Designing a nanobody against a rotifer lysine methyltransferase

The target is protein-lysine N-methyltransferase BYL167_LOCUS4322 from Bdelloidea, the bdelloid rotifers, and the sequence used may be one domain of it. The site is made mostly of loops bearing aromatic and aliphatic side chains, bordered by helices and acidic residues.

Target sequence: MNIDDDDDGPPQLSAETLKALQEWQQEQENNKTNNVPGEDWQLSQFWYNNETATRLMNEVIAILPQNGKCACIACPTVWSLMRKEHPEMDNILFEYDTRFSTDSNSFIEYDYNDDDRIEQNYFSLKHTFDVLIIDPPFLSRECFEKVSRLVKFIGKTTPQCKHIICTGAIQEENIKDFFPGAYRVLFQPQHERNLMNPFACFVDYETKTLNTE

Starting nanobody sequence: QVQLVESGGGLVQAGGSLRLSCAVSGRIDDTYALGWFRQAPGKEREFVATIFWGMGAMLYADSVKGRFTISRDTAKNMVFLQMNSLKIEDTALYYCAVRKVTPYGGRIRPEGNAYWGQGTQVTVSS

Folding the sequences together gives this model.
């Protein structure tokens, strides 16, 4: 048996995170029926595969300064992999779904709808993070703008904070508008399920690993 | 209150192409997803493709990836499905649908009820 045979399978996550993903998946399966057979809009299937989570983790390891802080915004699989493989790393998950709160010291509840309360809710975290990994929803420009406000509040001021933004390639205008130093790299995020809506990775610094094959 | 009218169905030989259109009347905004579904005789209705009205992000069923393209024209309030390399198994009644969606953390979920068109028949012959 070869542990490395399935690099596009799910990341090797903690048992608690796997349980949270399984519960979320079961909730999505129940929603597929929505009281109308055959009405599955396939809206919520964006968990990174193992190769993607590993590539993102390795980049963060390469760029995070000694004793630096990393935030994962709405990307619990990367966060969980980093917690498992590098528990010494100061790495905090911002996530709405509290089922992913497997370590209360490294989890912060985040609701895009509380955008008017960012300063009240996160005052103690103002300008503290050195590296942010961000997976903003691609529903609307408004959603992207709300995520960008959180990110700019908690991240250290430019150029001290590095941003890694993984999202649908269609968001490139939003990247240009809200992160005007960011550019697209060669690394292309992949999910456990095959999606035709292409994802891209954008960074605002010279990467160590993401602009190579 | 949204009404949907599909057009563009017809008979086509395998390997051929068709373009379906869906005219949307009523108020839709960036909180809506529009999609195409299909139902073959004796089968459950199945998902074909979705486009988010706001950003234009697209999702496809595995069976149509690389062959079908969903698109929208927000100025004309229209959604399209370009179907290329058609196969006999693509034969079905094709429905346009629209549904409100909402962000949920870093994800998106459906809200309320969908509105459906009456469908347009696509028949692919050998």
């Amino acid at each position: 048996m070869n542990i490395d045979d399935d690099d596009d399978g799910p990341p090797q996550l903690s048992a608690e995170t796997l349980k949270a993903l399984q519960e979320w998946q079961q909730e999505q399966e129940n929603n597929k029926t929505n009281n109308v057979p055959g009405e599955d809009w396939q809206l919520s299937q964006f968990w990174y595969n193992n190769e993607t989570a590993t590539r993102l983790m390795n980049e963060v390891i390469a760029i995070l300064p000694q004793n630096g802080k990393c935030a994962c915004i709405a990307c619990p699989t990367v966060w969980s992999l980093m917690r498992k493989e590098h528990p010494e790393m100061d790495n905090i998950l911002f996530e709405y779904d509290t089922r992913f709160s497997t370590d209360s010291n490294s989890f912060i509840e985040y609701d895009y709808n509380d955008d008017d309360r960012i300063e009240q809710n996160y005052f103690s975290l103002k300008h503290t993070f050195d590296v942010l990994i961000i997976d903003p929803p691609f529903l609307s420009r408004e959603c992207f703008e709300k995520v960008s406000r959180l990110v700019k509040f908690i991240g250290k001021t430019t150029p001290q904070c590095k941003h890694i933004i993984c999202t649908g390639a269609i968001q490139e205008e939003n990247i240009k508008d809200f992160f005007p130093g960011a550019y697209r790299v060669l690394f292309q995020p992949q999910h456990e399920r095959n999606l035709m809506n292409p994802f891209a990775c954008f960074v605002d610094y010279e990467t160590k690993t993401l602009n190579t094959e | 209150q949204v009404q949907l009218v599909e057009s563009g169905g017809g008979l086509v030989q395998a390997g051929g192409s068709l373009r379906l259109s869906c005219a949307v009347s009523g108020r839709i905004d960036d909180t809506y997803a529009l999609g195409w579904f299909r139902q073959a005789p004796g089968k459950e209705r199945e998902f074909v493709a979705t486009i988010f009205w706001g950003m234009g992000a697209m999702l496809y069923a595995d069976s149509v990836k690389g062959r079908f393209t969903i698109s929208r024209d927000t100025a004309k309030n229209m959604v399209f499905l370009q179907m290329n390399s058609l196969k006999i198994e693509d034969t079905a009644l094709y429905y346009c649908a629209v549904r409100k969606v909402t962000p949920y953390g870093g994800r998106i979920r459906p809200e309320g009820n969908a509105y459906w068109g009456q469908g347009t028949q696509v028949t692919v012959s050998s």

All structures and binding effects described here come from a structure prediction model, and none is measured in a laboratory. Residues are numbered sequentially along each chain, without an antibody numbering scheme.

In the starting model, the binder's framework and its three variable loops, CDR1 to CDR3, surround target Trp41, while CDR2 and CDR3 also meet target Leu43 and Leu139. Each variant carries replacements in the current lead, the best binder so far, which is initially the starting nanobody.

1. In CDR3, Tyr104 to Phe alters a ring resting on target Tyr96, and Arg109 to Tyr alters a residue grazing target Leu43. Predicted binding is weaker, and the starting design remains the lead. The variant cannot be placed reliably on the target, so contacts offer no explanation.

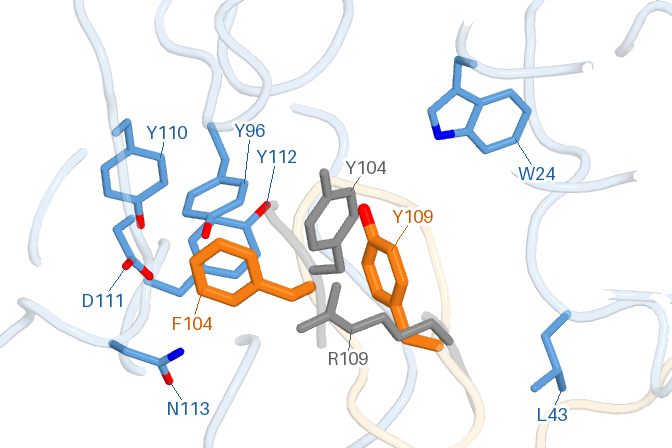
Tyr104 to Phe and Arg109 to Tyr on the earlier pose near target Tyr96 and Leu43, with old side chains gray, new ones orange and target residues blue. Only one of the repeated predictions is pictured each time, with dashes for its possible hydrogen bonds; the discussion ignores those that don't recur across predictions.

2. Trp53 to Pro changes a CDR2 residue with no steady target contact, and Arg109 to Pro changes the light contact with target Leu43. The variant comes out far behind in the prediction, with no dependable pose. Proline restricts the backbone and removes an amide hydrogen, so either loop may lose its shape.

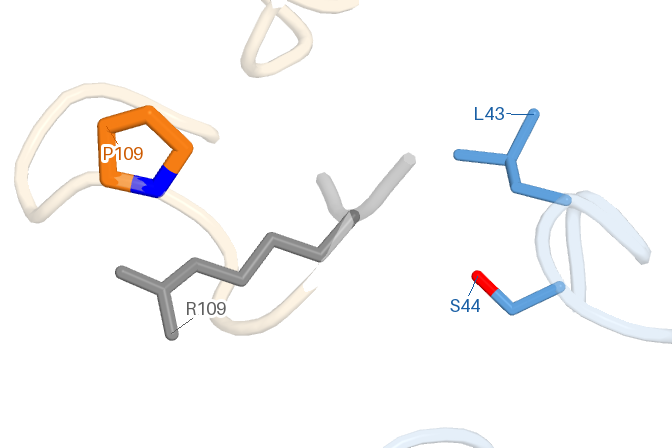
Arg109 to Pro, overlaid on the earlier pose beside target Leu43 and Ser44.

3. This variant combines Leu34 to Ile in CDR1 with Tyr104 to Ile and Arg107 to Gln in CDR3. Leu34 brushes target Trp41, Tyr104 lies on target Tyr96, and Arg107 meets target Trp24 and Trp47. The set is predicted to be advantageous and becomes the current lead. Both isoleucines keep the earlier contacts, Gln107 meets target Trp24 and Gln45, and the framework gains contact with target Val36. Position 104 apparently needs no aromatic ring, although no single replacement can take the credit.

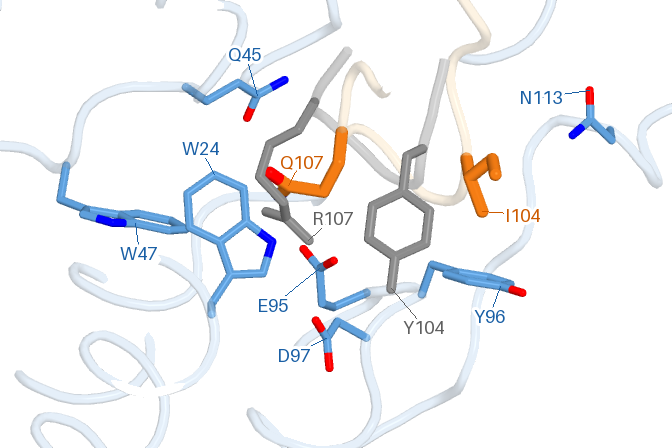
Arg107 to Gln and Tyr104 to Ile among target Trp24, Gln45, Trp47 and Tyr96.

4. Gly54 to Ser and Gly56 to Ser add side chains where CDR2 skims target Leu139 and Ile170, respectively. Computed binding goes down sharply. Ser54 gains a hydrogen bond to the backbone of target Leu139, but binder Phe52 loses target Phe138. The loop may need glycine's flexibility to sit properly, which a new hydrogen bond would not make up for.

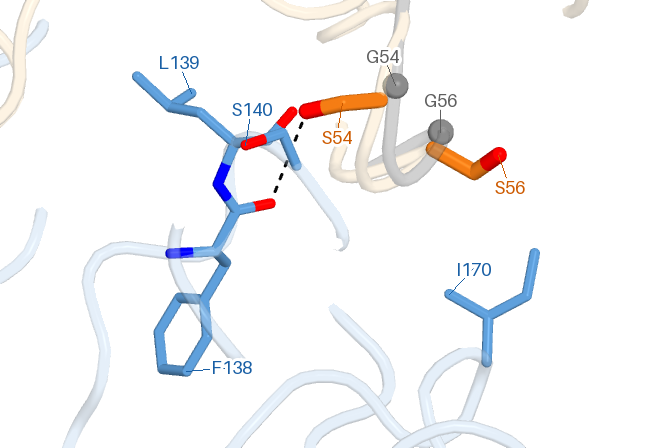
Gly54 to Ser and Gly56 to Ser near target Leu139 and Ile170, with the old binder overlaid on the new pose.

5. In CDR1, Asp30 to Thr and Ala33 to Thr change residues lying against target Ser140 and Trp41, respectively. Predicted binding is stronger, and both replacements are carried forward. Binder Thr33 stays on Trp41, Thr30 only grazes target Leu139 and Ser140, and Gln107 gains target Trp47. A fuller fit beside the tryptophan or the removal of a charge could be responsible.

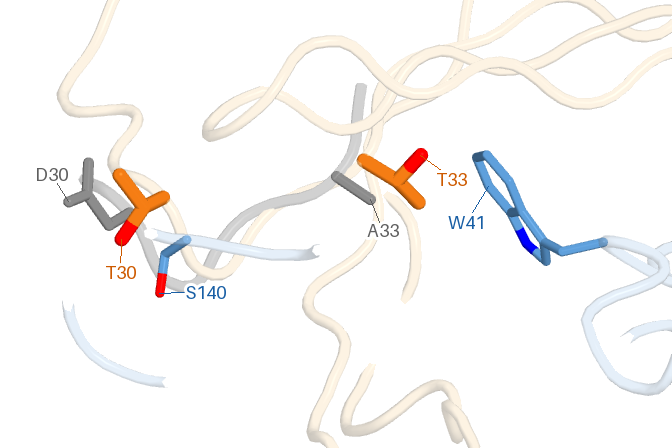
Asp30 to Thr and Ala33 to Thr beside target Ser140 and Trp41.

6. Met58 to Thr, Ala97 to Phe and Gly105 to Val come together. The Met58 backbone hydrogen-bonds to target Asn197, Ala97 sits against target Trp41, and Gly105 skims target Ala74, Glu95 and Tyr96. The combination is predicted to be severely damaging, and its placement is uncertain. Bulkier residues at 97 and 105 may lack room.

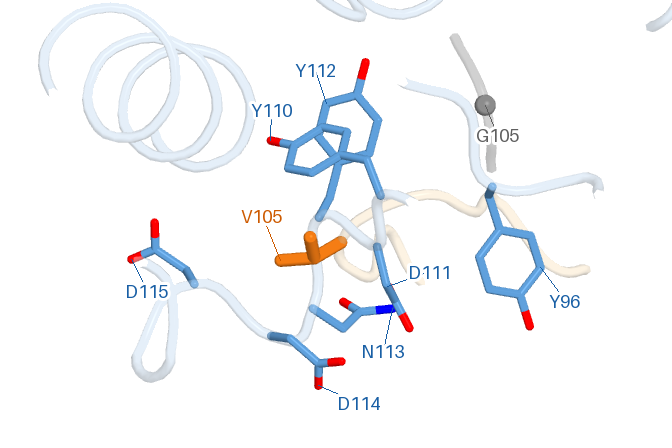
Gly105 to Val, overlaid on the earlier pose near target Tyr96 and Tyr112.

7. Leu59 to Tyr changes a CDR2 contact with target Leu43 and Phe46, while Arg109 to Met changes a residue only brushing target Gln28, Asn31 and Leu43. The variant comes out ahead in the prediction and becomes the current lead. Tyr59 keeps both partners, Met109 settles against target Leu21, Trp24 and Gln25, and binder Arg99 gains a salt bridge to target Glu29, although some contacts elsewhere disappear. Methionine plausibly suits this partly hydrophobic helix face, and tyrosine the aromatic Phe46, but their effects cannot be separated.

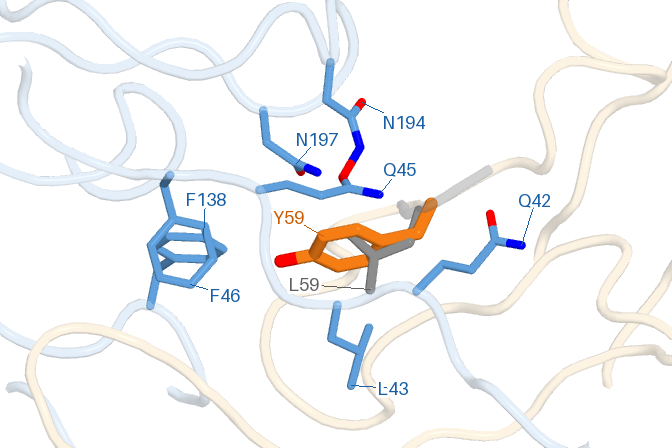
Leu59 to Tyr beside target Leu43 and Phe46.

8. Gly35 to Phe in CDR1 and Thr50 to Tyr in CDR2 place rings near target Trp41, which Gly35 grazes and Thr50 rests against. Predicted binding is much weaker, and no convincing complex emerges. The rings probably take up space that the tryptophan needs.

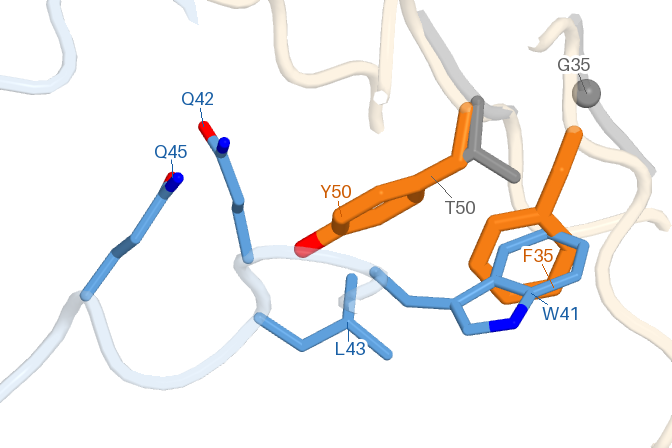
Thr50 to Tyr and Gly35 to Phe, overlaid on the earlier pose around target Trp41.

9. Tyr59 to Leu is joined by Pro103 to Arg and Ala114 to Asp in CDR3. Tyr59 contacts target Leu43 and Phe46, Pro103 lies against target Tyr112, Pro137 and Leu139, and Ala114 brushes target Asn34, Glu39 and Trp41. Computed binding goes down steeply, leaving the pose unresolved. Arginine may fit poorly in a hydrophobic patch, and aspartate may repel Glu39.

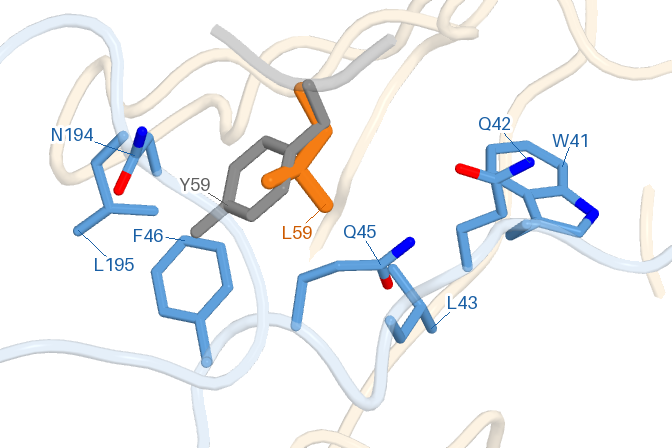
Tyr59 to Leu near target Leu43, Phe46 and Leu195.

10. Thr33 to Ala and Gln107 to Arg restore two starting residues. Binder Thr33 contacts target Trp41, while Gln107 touches target Leu21 and hydrogen-bonds to the backbone of target Phe46. The variant falls far behind the current lead in the prediction. Ala33 still meets Trp41, and Arg107 contacts target Trp24 and forms a salt bridge with target Glu95. However, the binder shifts, shedding contacts with target Gly38, Asp40 and Ser140, which may cost more than the salt bridge returns.

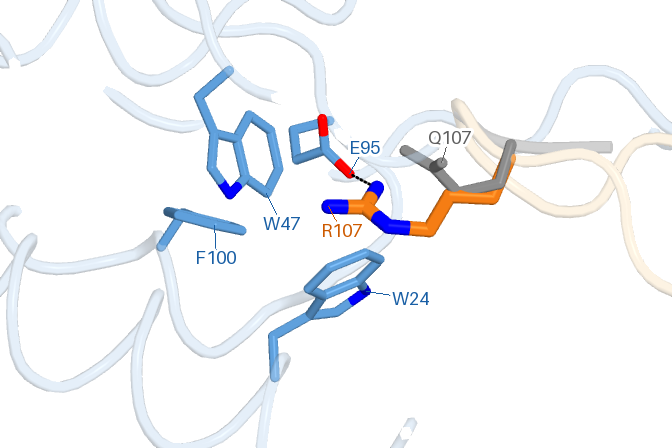
Gln107 to Arg near target Trp24 and Glu95, with the old binder overlaid on the new pose.

11. Phe52 to Tyr adds a hydroxyl to a CDR2 ring nestled among target Leu43, Phe138 and Leu139. Ala114 to Tyr enlarges a residue skimming target Asn34, Glu39 and Trp41. The pair is predicted to be highly damaging and yields no trustworthy pose. Burial of the hydroxyl or crowding at 114 could explain this.

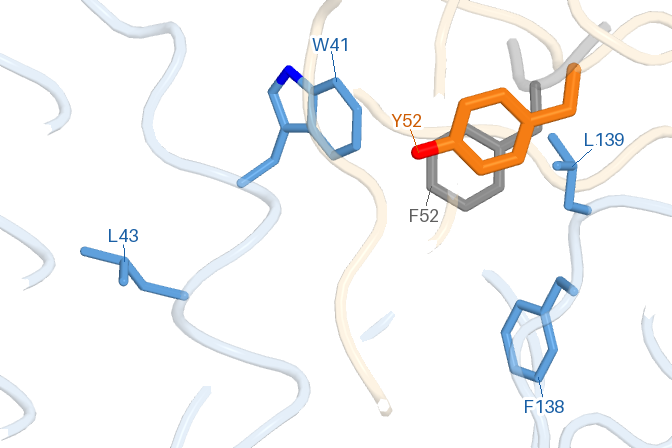
Phe52 to Tyr among target Leu43, Phe138 and Leu139.

12. The replacements are Tyr59 to Asn, Ile108 to Val and Glu111 to Gln. Tyr59 meets target Leu43 and Phe46, Ile108 sits among target Phe46, Pro137, Phe138 and Leu139, and Glu111 lies on target Trp24. Predicted binding is far weaker, with no reliable placement. The smaller residues at 59 and 108 may leave hydrophobic surface poorly covered.

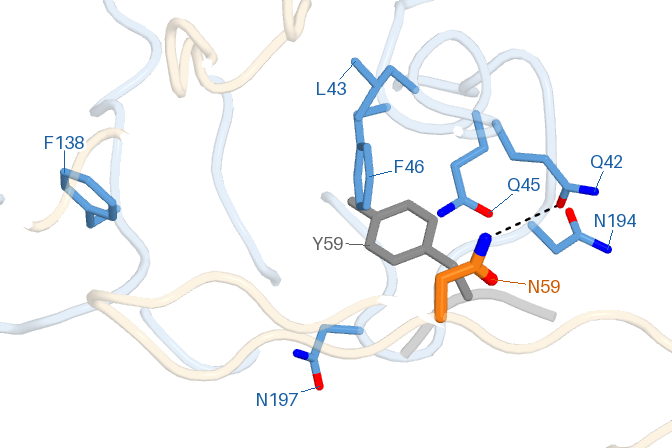
Tyr59 to Asn near target Leu43, Phe46 and Phe138.

13. Gly56 to Leu enlarges a residue grazing target Ile170, and Ile108 to Phe enlarges the one contacting target Phe46 and Pro137 through Leu139. Computed binding goes down greatly, and the model finds no clear arrangement. Both new side chains are hydrophobic, so the likely difficulty is shape, through crowding or the loss of glycine's flexibility.

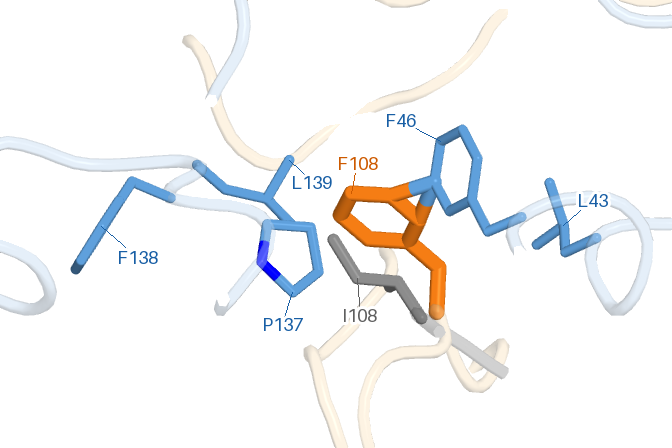
Ile108 to Phe among target Phe46, Pro137, Phe138 and Leu139.

14. Phe52 to Met, Met58 to Ser and Pro103 to Phe are combined. Phe52 contacts target Leu43, Phe138 and Leu139, the Met58 backbone bonds to target Asn197, and Pro103 meets target Tyr112, Pro137 and Leu139. The variant comes out far behind in the prediction, without a credible pose. The flat ring at 52 and the compact proline at 103 may provide a fit that other nonpolar residues miss.

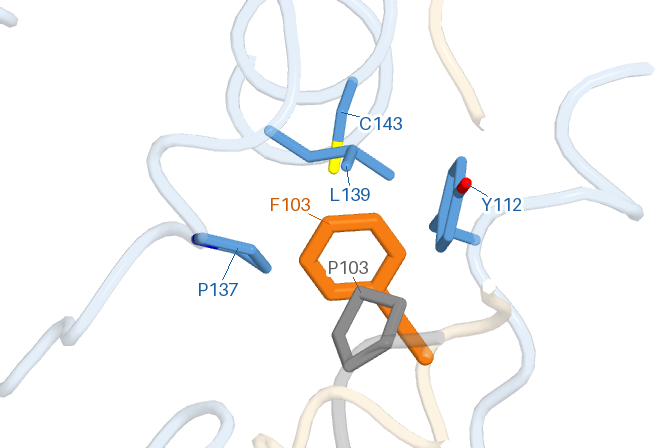
Pro103 to Phe, overlaid on the earlier pose near target Tyr112, Pro137 and Leu139.

15. Ile34 to Asp changes a residue brushing target Trp41, and Ile108 to Asn changes the contact with target Phe46 and Pro137 through Leu139. The pair is predicted to be very damaging. Asp34 still brushes Trp41, while Asn108 touches target Leu43 and Leu139 but neither phenylalanine. An amide probably suits this nonpolar patch poorly, and a charge at 34, which usually faces a nanobody's core, may disturb the fold.

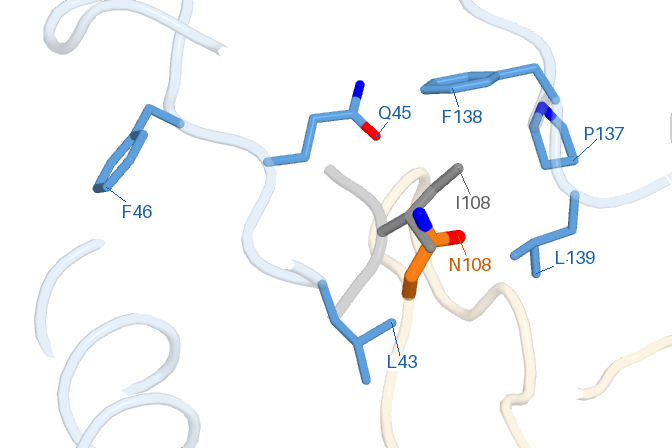
Ile108 to Asn near target Leu43, Phe46, Phe138 and Leu139.

16. Tyr59 to Leu alters the contact with target Leu43 and Phe46, and Ile104 to Arg alters a residue now lying on target Trp24 and Phe100. Predicted binding is much weaker. In a shifted pose, Leu59 meets target Phe46, Leu195 and Met196, while Arg104 rests on target Tyr96 and forms a salt bridge with target Asp111. Binder Glu44 loses target Pro37 and Gly38. The new charge pair seems not to compensate for the disturbed packing.

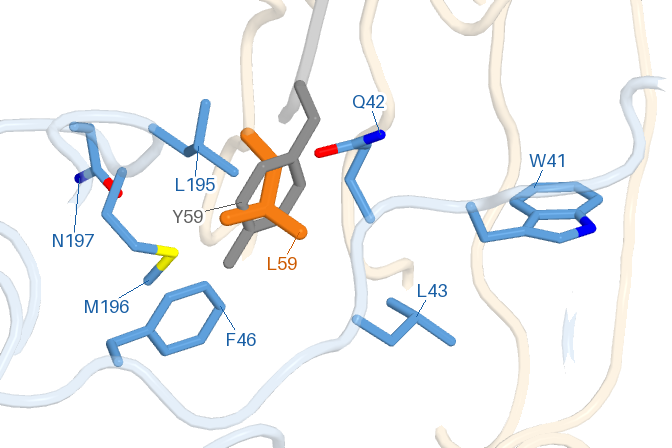
Tyr59 to Leu near target Phe46, Leu195 and Met196, with the old binder overlaid on the new pose.

17. Thr50 to Asp and Val98 to Asp introduce acids near target Trp41, which Thr50 lies against and Val98 just reaches. Computed binding goes down heavily, and the pose is indeterminate. Burying unpaired charges beside the tryptophan is probably costly.

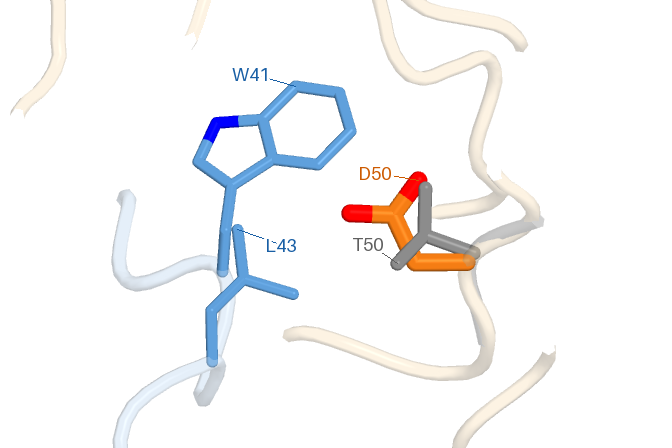
Thr50 to Asp, overlaid on the earlier pose beside target Trp41 and Leu43.

18. Arg99 to Val changes a CDR3 residue that forms salt bridges with target Glu29 and Glu39 and lies against target Trp41 and the like-charged Lys32. Ala114 to Glu changes the light contact with target Asn34, Glu39 and Trp41. The variant ends far behind in the prediction and cannot be placed with confidence. Removing a positive charge and adding a negative one likely mismatches this acidic edge.

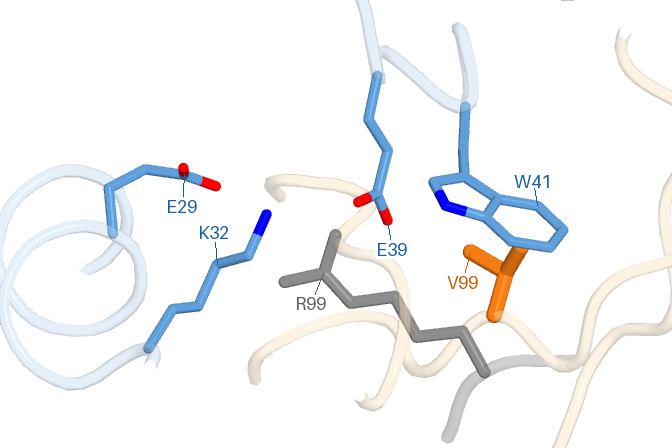
Arg99 to Val among target Glu29, Lys32, Glu39 and Trp41.

The best design overall is variant 7, whose predicted binding is far stronger than that of the starting nanobody and whose interface is modelled with confidence. It carries Asp30 to Thr, Ala33 to Thr, Leu34 to Ile, Leu59 to Tyr, Tyr104 to Ile, Arg107 to Gln and Arg109 to Met.

Final sequence: QVQLVESGGGLVQAGGSLRLSCAVSGRIDTTYTIGWFRQAPGKEREFVATIFWGMGAMYYADSVKGRFTISRDTAKNMVFLQMNSLKIEDTALYYCAVRKVTPIGGQIMPEGNAYWGQGTQVTVSS

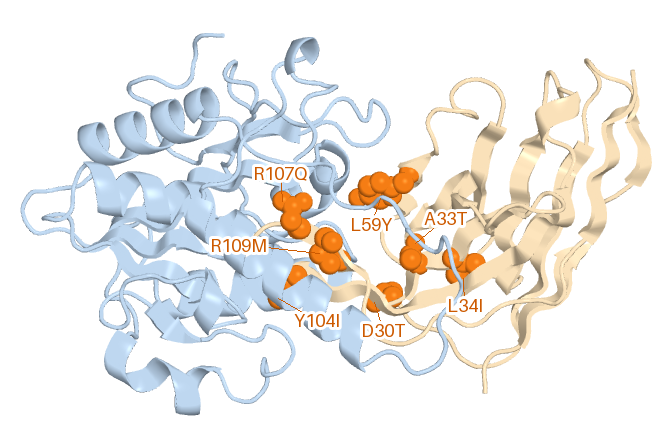
The final complex, with the target pale blue, the binder pale orange and side chains that differ from the start as orange spheres.

The predictions favor a binder that makes a snug pocket for target Trp41, lined by binder Phe37, Phe47 and Pro110 and the small, uncharged Thr33, Thr50 and Ala97. Beside it, they favor a positive Arg99 facing target Glu29 and Glu39. The target's hydrophobic surface at Leu43, Phe46 and Pro137 through Leu139 is best covered by aromatic binder residues at 52 and 59, together with Met55, Pro103 and Ile108. Toward the target helix bearing Leu21 and Trp24, the favored binder residues are the neutral Ile104, Gln107 and Met109.

Because every variant combines replacements, preferences at single positions remain inferences. With that limit, the predictions favor avoiding added bulk or acids around target Trp41, keeping the binder's glycines at 54 and 56, preserving the size and nonpolar character of Ile108, and passing over arginines at 104 or 107, whose new salt bridges accompany a displaced pose.